The target is a DUF1508 domain-containing protein from Bacteroidota.

Target sequence: MGKFVITKRVNDEYQFNLKAGNGEIILTSQGYKSKSGCTNGISSVRVNSQIDSQFERKIAVNNSYYFLLKAGNGEPIGKSQMYSTKQSMEKGIDSVKENAPNAETIDETI

Starting nanobody, numbered sequentially along the chain: EVQLLESGGGLVQPGGSLRLSCAASGFTISNAAMSWVRQAPGKGPEWVSGIDYFNGKTYYADSVKGRFTISRDNSKNTLYLQMNSLRAEDTAVYYCAKHKQGGRKYDFDYRGQGTLVTVSS

In silico complex, binder last:
Amino acid sequence: MGKFVITKRVNDEYQFNLKAGNGEIILTSQGYKSKSGCTNGISSVRVNSQIDSQFERKIAVNNSYYFLLKAGNGEPIGKSQMYSTKQSMEKGIDSVKENAPNAETIDETI
Amino acid sequence: EVQLLESGGGLVQPGGSLRLSCAASGFTISNAAMSWVRQAPGKGPEWVSGIDYFNGKTYYADSVKGRFTISRDNSKNTLYLQMNSLRAEDTAVYYCAKHKQGGRKYDFDYRGQGTLVTVSS
């Protein structure tokens, strides 16, 4: 079962990670100054992950592949891990689509 | 295998400047959250500065804000810390650290051997 896990970053901002059932982090958020901003971000991922056009497929400087998930206003709301192949990146996108809608939220900041 | 190698430490007078370097191998530095952490003699580790995984935004501890600048050169796979207006309390061993993805403040996968910075007249 997939999970959204809320933690604090090194600068004490809130972040979430979407984990697949095997514990792999498949999407990492921006930093949020408030927990409510972070939980709103999770809600946005649940909705936008179901729309393929909200995924932006990119190539990093070292030619690894990654993707961003965007909200309706074009703002990035999640960033994937780095993939060695385009095929594994596409599997990562499929994993986000599968896990995000119903993933339980675990708050590790309390 | 991940390796981090710090350099650039030394003896400097108060008000002086140093630039620390951290050469990374075994991973691509732009794909990770990175930090500088320091440990003064007889004290615990203190987080100094970091670069965020998501968008590369930089962050600083209040004690160094305005004086230190973190940066990276992706073509050289190297992290830097420019330290200006150095004070005696900046004396420490400085470590370059790679964060575990999604990890907490001191939750590092890897840390280098450190480089000594001594600020003394």
């Amino acid at each position: 079962m997939g999970k959204f896990v809320i933690t604090k970053r090194v600068n004490d901002e809130y972040q979430f990670n979407l984990k697949a059932g095997n514990g792999e982090i498949i999407l990492t958020s921006q930093g949020y100054k408030s927990k409510s901003g972070c939980t709103n971000g999770i809600s946005s991922v649940r909705v936008n992950s179901q729309i393929d056009s909200q995924f932006e497929r990119k190539i990093a400087v070292n030619n690894s592949y990654y993707f961003l998930l965007k909200a309706g206003n074009g703002e990035p709301i999640g960033k994937s891990q780095m993939y060695s192949t385009k095929q594994s990146m596409e599997k990562g996108i499929d994993s986000v689509k599968e896990n995000a809608p119903n993933a339980e939220t675990i708050d590790e900041t309390i | 295998e991940v390796q981090l190698l710090e350099s650039g430490g030394g003896l400097v007078q108060p008000g002086g400047s140093l630039r620390l370097s951290c050469a990374a191998s075994g991973f691509t530095i732009s794909n990770a959250a990175m930090s500088w952490v320091r440990q003064a003699p007889g004290k615990g580790p203190e987080w100094v500065s970091g670069i965020d995984y998501f968008n590369g935004k930089t962050y600083y501890a209040d004690s160094v804000k305005g004086r230190f600048t973190i940066s990276r050169d992706n073509s050289k796979n190297t992290l830097y810390l420019q330290m200006n207006s150095l004070r005696a309390e900046d004396t420490a061993v400085y470590y370059c650290a790679k964060h575990k993805q999604g990890g907490r403040k001191y939750d590092f996968d890897y840390r280098g051997q450190g480089t000594l910075v001594t600020v003394s007249s």

All structures and binding effects described here are computed predictions, not experimental measurements.

What does Y53Q + Q101P + K105R do to the starting nanobody?

Result: The variant scores far below the start, which remains the incumbent, the design to beat. Originally, binder Y53 rests against target T28 and K79, binder Q101 hydrogen-bonds to target T28, and binder K105 touches target V10. The variant has no reliable pose, so lost ring packing and a proline-constrained CDR3 loop are only possible causes.

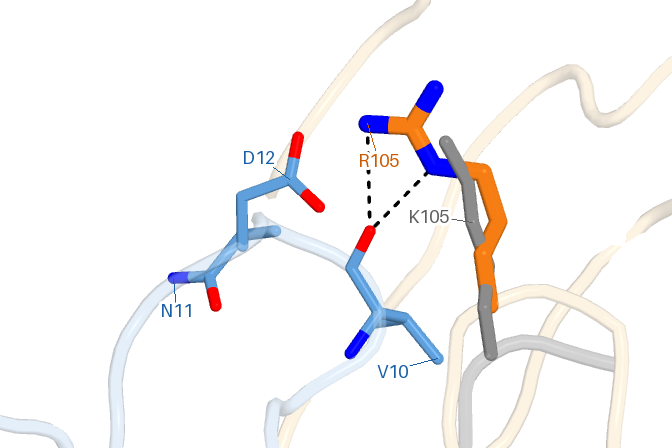
K105R is shown with the old side chain gray, the new one orange, and target V10, N11 and D12 blue. Only one of the repeated predictions is pictured each time, with dashes for its possible hydrogen bonds; the text goes by what most predictions agree on, which may be fewer bonds.

How does T28Y + N31L + F54S + K105M compare?

Result: The predicted effect is strongly negative. In the incumbent, binder F54 nestles among target S29, Q30 and P76 through K79. Serine probably cannot fill that space, although the variant's placement is uncertain and the other substitutions may share the blame.

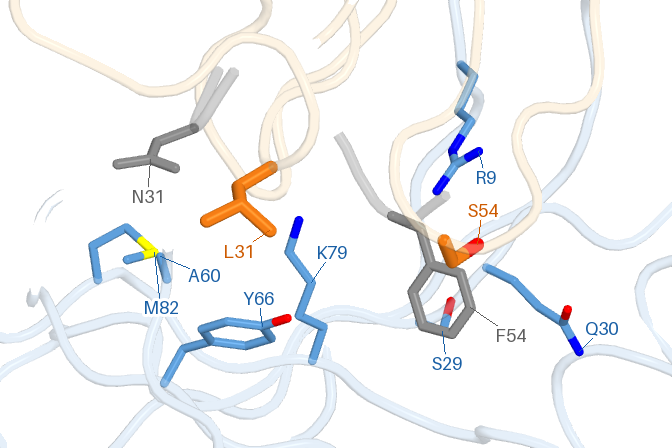
F54S and N31L are shown with target S29, Q30, K79 and M82.

What happens with Y53P + Q101A + G103Q?

Result: It scores far below the incumbent, with no dependable pose. Binder Y53 hydrogen-bonds through its backbone to target K79, an arrangement that proline, rigid and lacking an amide hydrogen, could disturb. Alanine also cannot reproduce the side-chain hydrogen bond from binder Q101 to target T28.

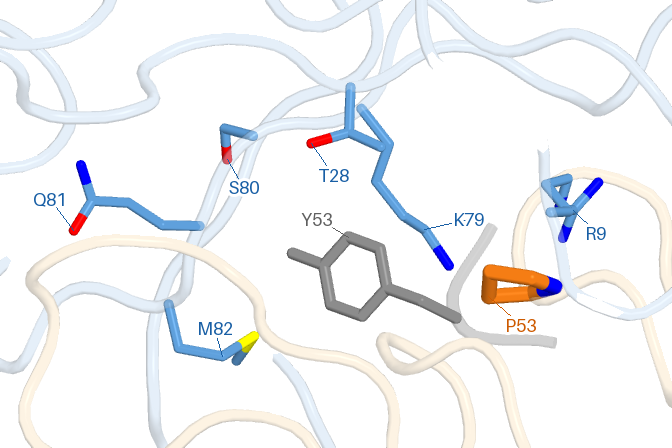
Y53P appears with target T28, K79 and S80.

Where does N31T + R104Y + K105R land?

Result: Far below the incumbent. Binder R104 forms a salt bridge with target E108, which neutral tyrosine cannot replace. That loss may matter, but the new contacts are unresolved, and the binder residues facing target M82 and V10 change too.

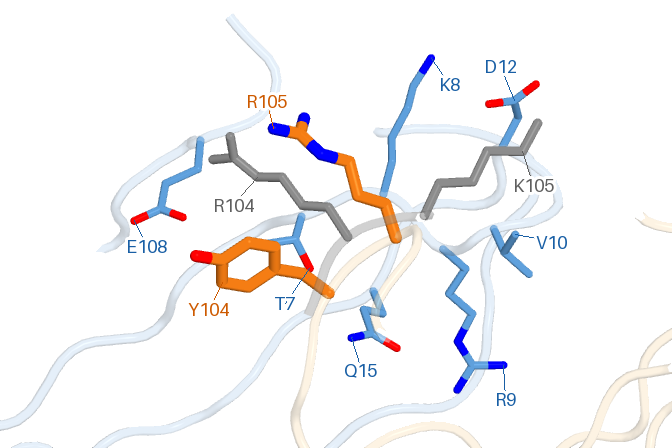
K105R and R104Y are drawn with target V10, D12 and E108.

What follows from T28V + N31S + F54G + G103A?

Result: The predicted effect is negative. Valine lacks the hydroxyl with which binder T28 hydrogen-bonds to target N62, and glycine removes the F54 ring entirely. The ring's broad contact makes it the likelier loss, though no trustworthy pose confirms this.

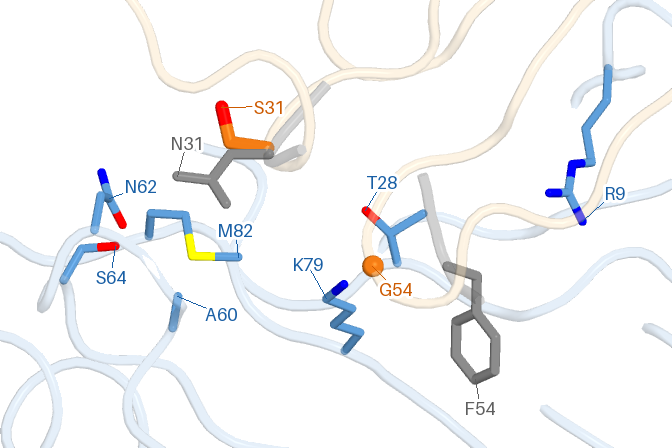
F54G and N31S are laid onto the incumbent's pose, with target T28, K79 and M82.

How does D52W + F54L + G102P fare?

Result: It scores far below the incumbent and cannot be placed with confidence. Binder D52 pairs with the positive charge of target R9, while the backbone of binder G102 hydrogen-bonds to target Q15. Tryptophan removes the acid, proline restricts the backbone, and leucine offers less surface than F54; any could contribute.

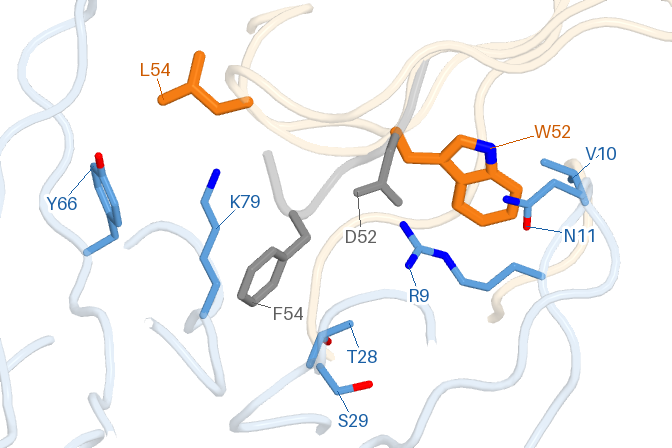
F54L and D52W are overlaid on the incumbent's pose, with target R9, S29 and K79.

What is the effect of Y53E + Y59F + G102Y?

Result: The predicted effect is large and negative, and the pose is uncertain. Glutamate might seem a partner for target K79, but binder Y53 packs against that lysine, whose long hydrocarbon stem can suit a ring. Tyrosine in place of binder G102 may also crowd the loop.

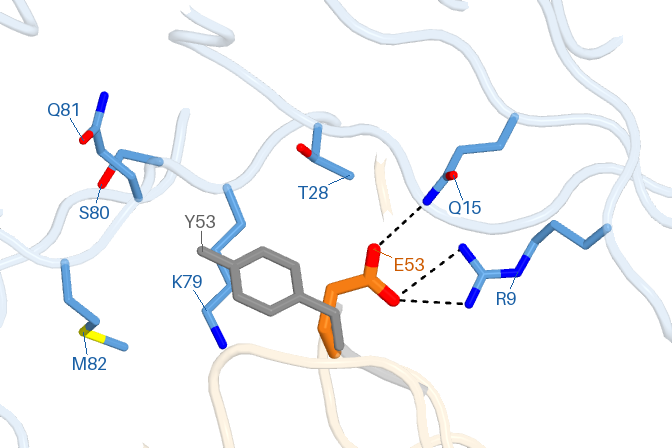
Y53E is shown with target R9, T28 and K79.

And N31I + D52Q + K105I?

Result: This variant also scores far below the incumbent. Glutamine is polar but uncharged, so it cannot preserve the salt bridge from binder D52 to target R9. Without a credible pose, that loss cannot be separated from the effects of the isoleucines.

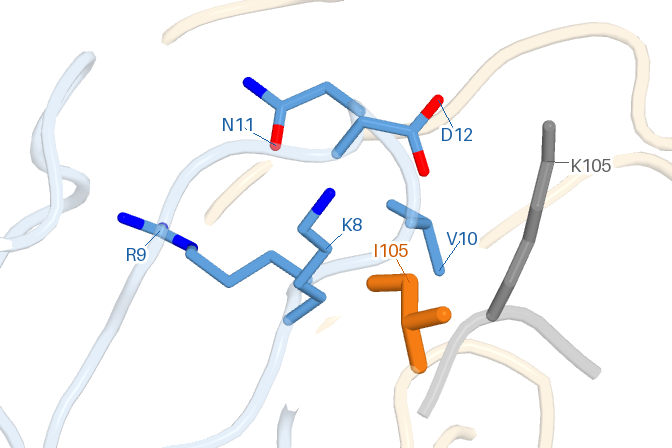
K105I is laid onto the incumbent's pose, with target R9, V10 and D12.

What does N31S + Y53F + Y59S + Q101R bring?

Result: It scores far above the start and becomes the incumbent, carrying all four substitutions forward. Binder R101 keeps glutamine's contact with target I25, hydrogen-bonds to that residue's backbone rather than to target T28, and reaches target Q81. Binder F53 retains the ring packing and the backbone bond to target K79, giving up the hydroxyl's bond to target S80. The new serines still touch target M82 and N11.

Elsewhere, binder K57 gains a salt bridge to target E13 and binder Y106 meets target V10, while binder T28 loses its packing against target N62. Arginine's longer reach is an appealing explanation, but no substitution is tested alone.

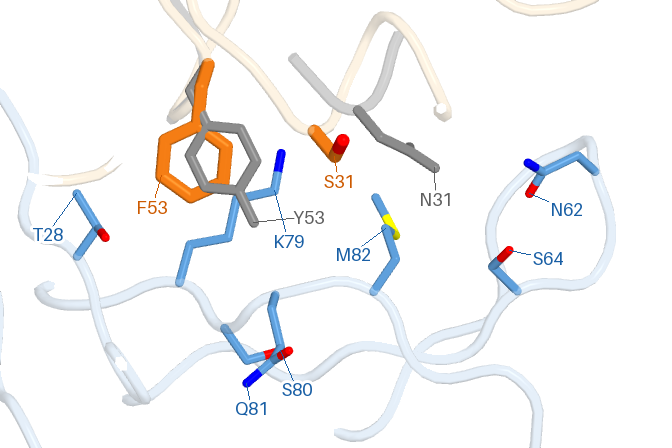
Y53F and N31S appear with target T28, K79, S80 and M82.

How does K57V + G102Y + Y106W change things?

Result: The predicted effect is strongly negative, with no reliable placement. Valine forfeits the salt bridge to target E13. Binder G102 only grazes target T7, N17 and I25, but sparse contact need not mean room for tyrosine. Tryptophan may also fit target V10 less well.

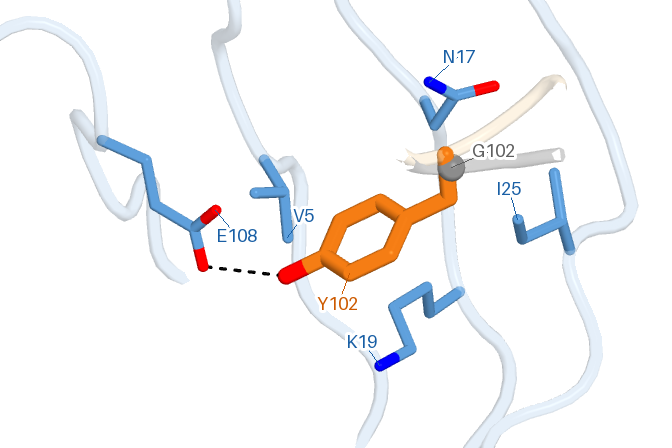
G102Y is drawn with target N17, K19 and I25.

What about T28I + F53Y + S59Y?

Result: It scores about level with the incumbent and is not adopted. Binder I28 trades a hydrogen bond to target N62 for packing. Binder Y53 regains the bond to the target S80 backbone, and binder Y59 hydrogen-bonds to target R9 and E13. These extra bonds bring no net predicted gain, perhaps because polar groups must shed water to form them.

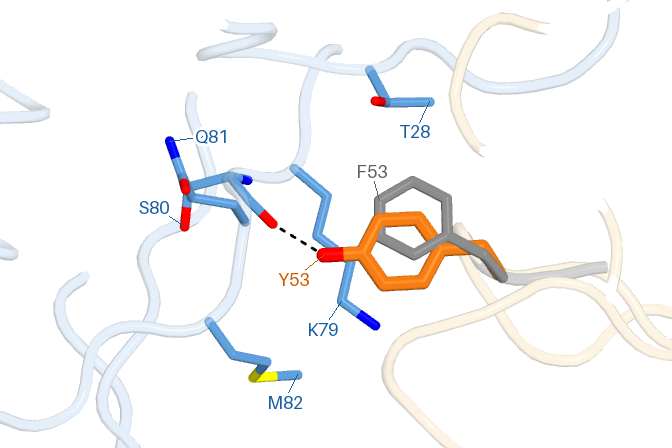
F53Y is shown with target T28, K79 and S80.

Where does D52G + F53N + R101K stand?

Result: It scores far below the incumbent, and its contacts are unresolved. The acid facing target R9 and the ring against target T28 and K79 both disappear. Lysine keeps the charge at binder position 101, but may not reproduce arginine's hydrogen bonding to the target I25 backbone.

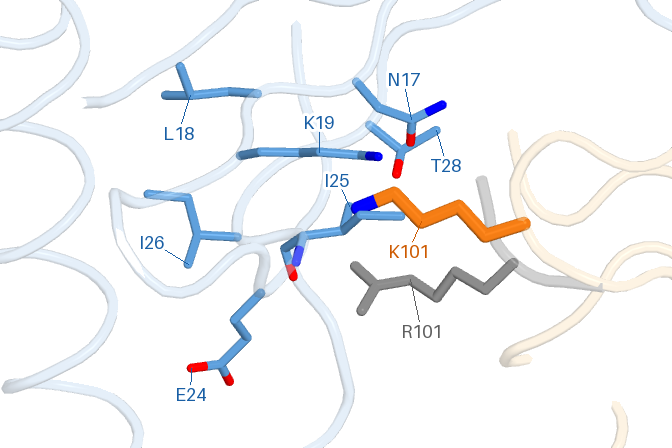
R101K is overlaid on the incumbent's pose, with target E24, I25 and T28.

What comes of T28H + R101E + R104K + K105Q?

Result: A large negative effect is predicted, without a dependable pose. In the incumbent, binder K105 lies against target R9 and V10 and forms a salt bridge with target D12. Neutralizing it while reversing the charge of binder R101 plausibly disrupts several CDR3 contacts at once.

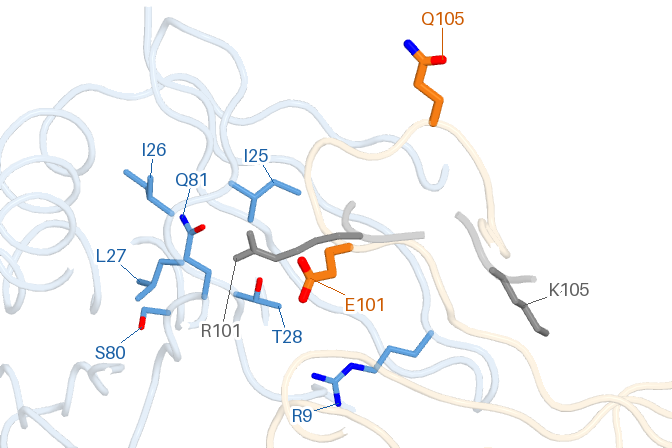
R101E and K105Q are laid onto the incumbent's pose, with target R9, I25 and Q81.

How does the design respond to F54L + S59R + R101L + G102K?

Result: It falls far below the incumbent and cannot be confidently positioned. Leucine is hydrophobic but lacks both the flat face of binder F54 and the side-chain hydrogen-bond donors of binder R101. Either could matter, as could the added bulk at positions 59 and 102.

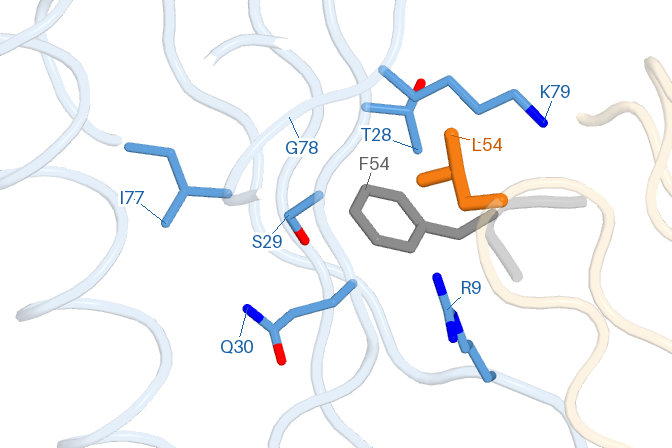
F54L is overlaid on the incumbent's pose, with target S29, Q30, I77 and K79.

What happens with T28I + S30I + N55D?

Result: The predicted effect is positive, and all three substitutions enter the new incumbent. Binder I28 gives up the hydrogen bond to target N62 and packs against both N62 and M82. Binder I30 also settles against target M82, which serine only brushed. Binder position 55 makes no lasting contact before or after, while binder K57 now sits near the like charge of target R9.

Covering the hydrophobic methionine probably helps. T28I also appeared in the level-scoring variant, so its value may depend on its neighbors.

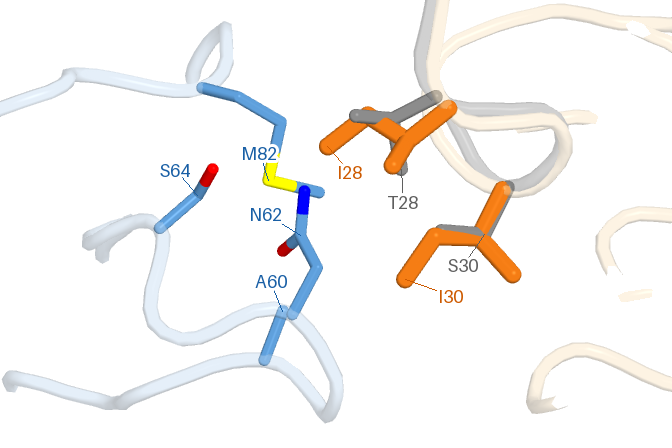
T28I and S30I appear with target N62 and M82.

How does I28F + D52I + F53L + R104K compare?

Result: It scores far below the incumbent. Binder I52 touches target R9, V10 and N11 but cannot form a salt bridge, and binder D55 pairs with R9 instead. Binder L53 leaves target T28 and K79 for a backbone bond to R9. Binder positions 28 and 30 both lose target M82, binder F54 loses target I77, and binder K104 only skims target E108. The new contacts apparently cannot offset these losses.

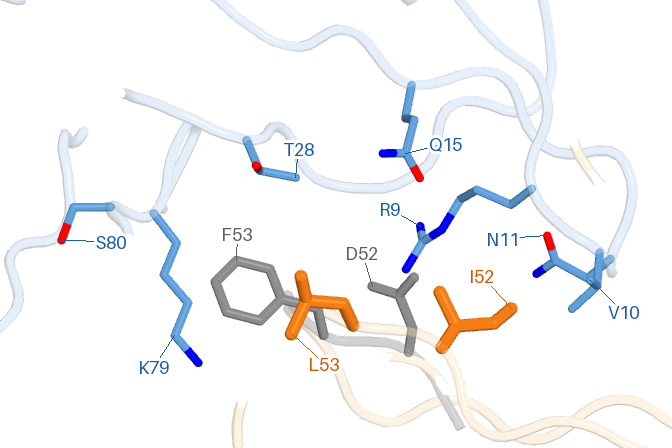
D52I and F53L are drawn with target R9, V10, T28 and K79.

What does K57D + S59Y + R101Q do?

Result: The predicted effect is strongly negative. Binder D57 loses the salt bridge to target E13. Binder Q101 still contacts target I25 and T28, but no longer bonds to the I25 backbone or reaches target Q81. Closer packing of binder Y59 against target V10 and N11, and a new backbone bond from binder I30 to target K79, do not compensate. Since S59Y was tolerated in an earlier combination, the other two substitutions are likelier causes.

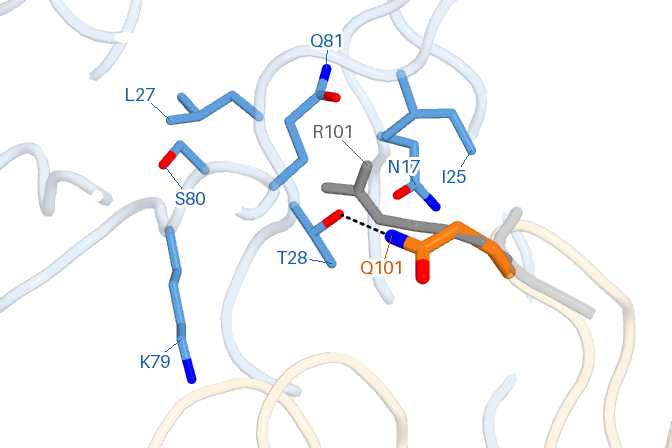
R101Q is shown with target I25, T28 and Q81.

Where does I30E + F53R + R104H + K105L land?

Result: It scores far below the incumbent, with no trustworthy pose. Charges replace the hydrophobic side chains facing target M82, T28 and K79, while leucine removes the charge paired with target D12. Mismatched chemistry on both kinds of surface is a reasonable guess.

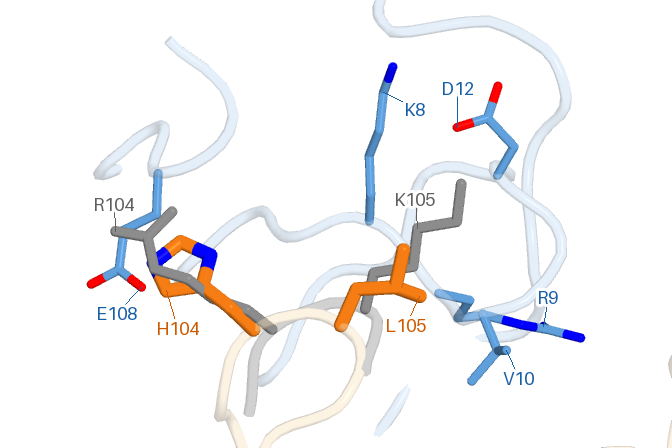
K105L and R104H appear with target V10, D12 and E108.

The best design overall carries T28I + S30I + N31S + Y53F + N55D + Y59S + Q101R. It scores far above the start, and its interface is predicted with confidence.

Final sequence: EVQLLESGGGLVQPGGSLRLSCAASGFIIISAAMSWVRQAPGKGPEWVSGIDFFDGKTSYADSVKGRFTISRDNSKNTLYLQMNSLRAEDTAVYYCAKHKRGGRKYDFDYRGQGTLVTVSS

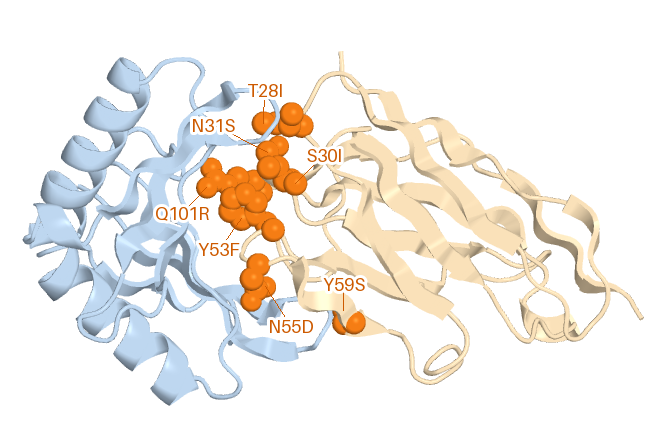
The final complex shows the target in pale blue and the binder in pale orange, with side chains that differ from the start as orange spheres.

For this target, the predictions favor hydrophobic packing flanked by matched charges. In CDR1, they favor isoleucines at binder positions 28 and 30, against target M82. In CDR2, they favor an acid at 52 for target R9, phenylalanine or tyrosine at 53 for target T28 and K79, phenylalanine at 54 for the surface around target I77, and lysine at 57 for target E13. In CDR3, they favor arginine at 101, spanning target I25, T28 and Q81, and keeping binder R104, K105 and Y106 beside target E108, D12 and V10, respectively.

They disfavor combinations that remove the rings at binder positions 53 and 54, neutralize D52, replace the CDR3 glycines, or strip the positive charges facing target acids. Because every variant changes several residues, each preference is an inference from combinations.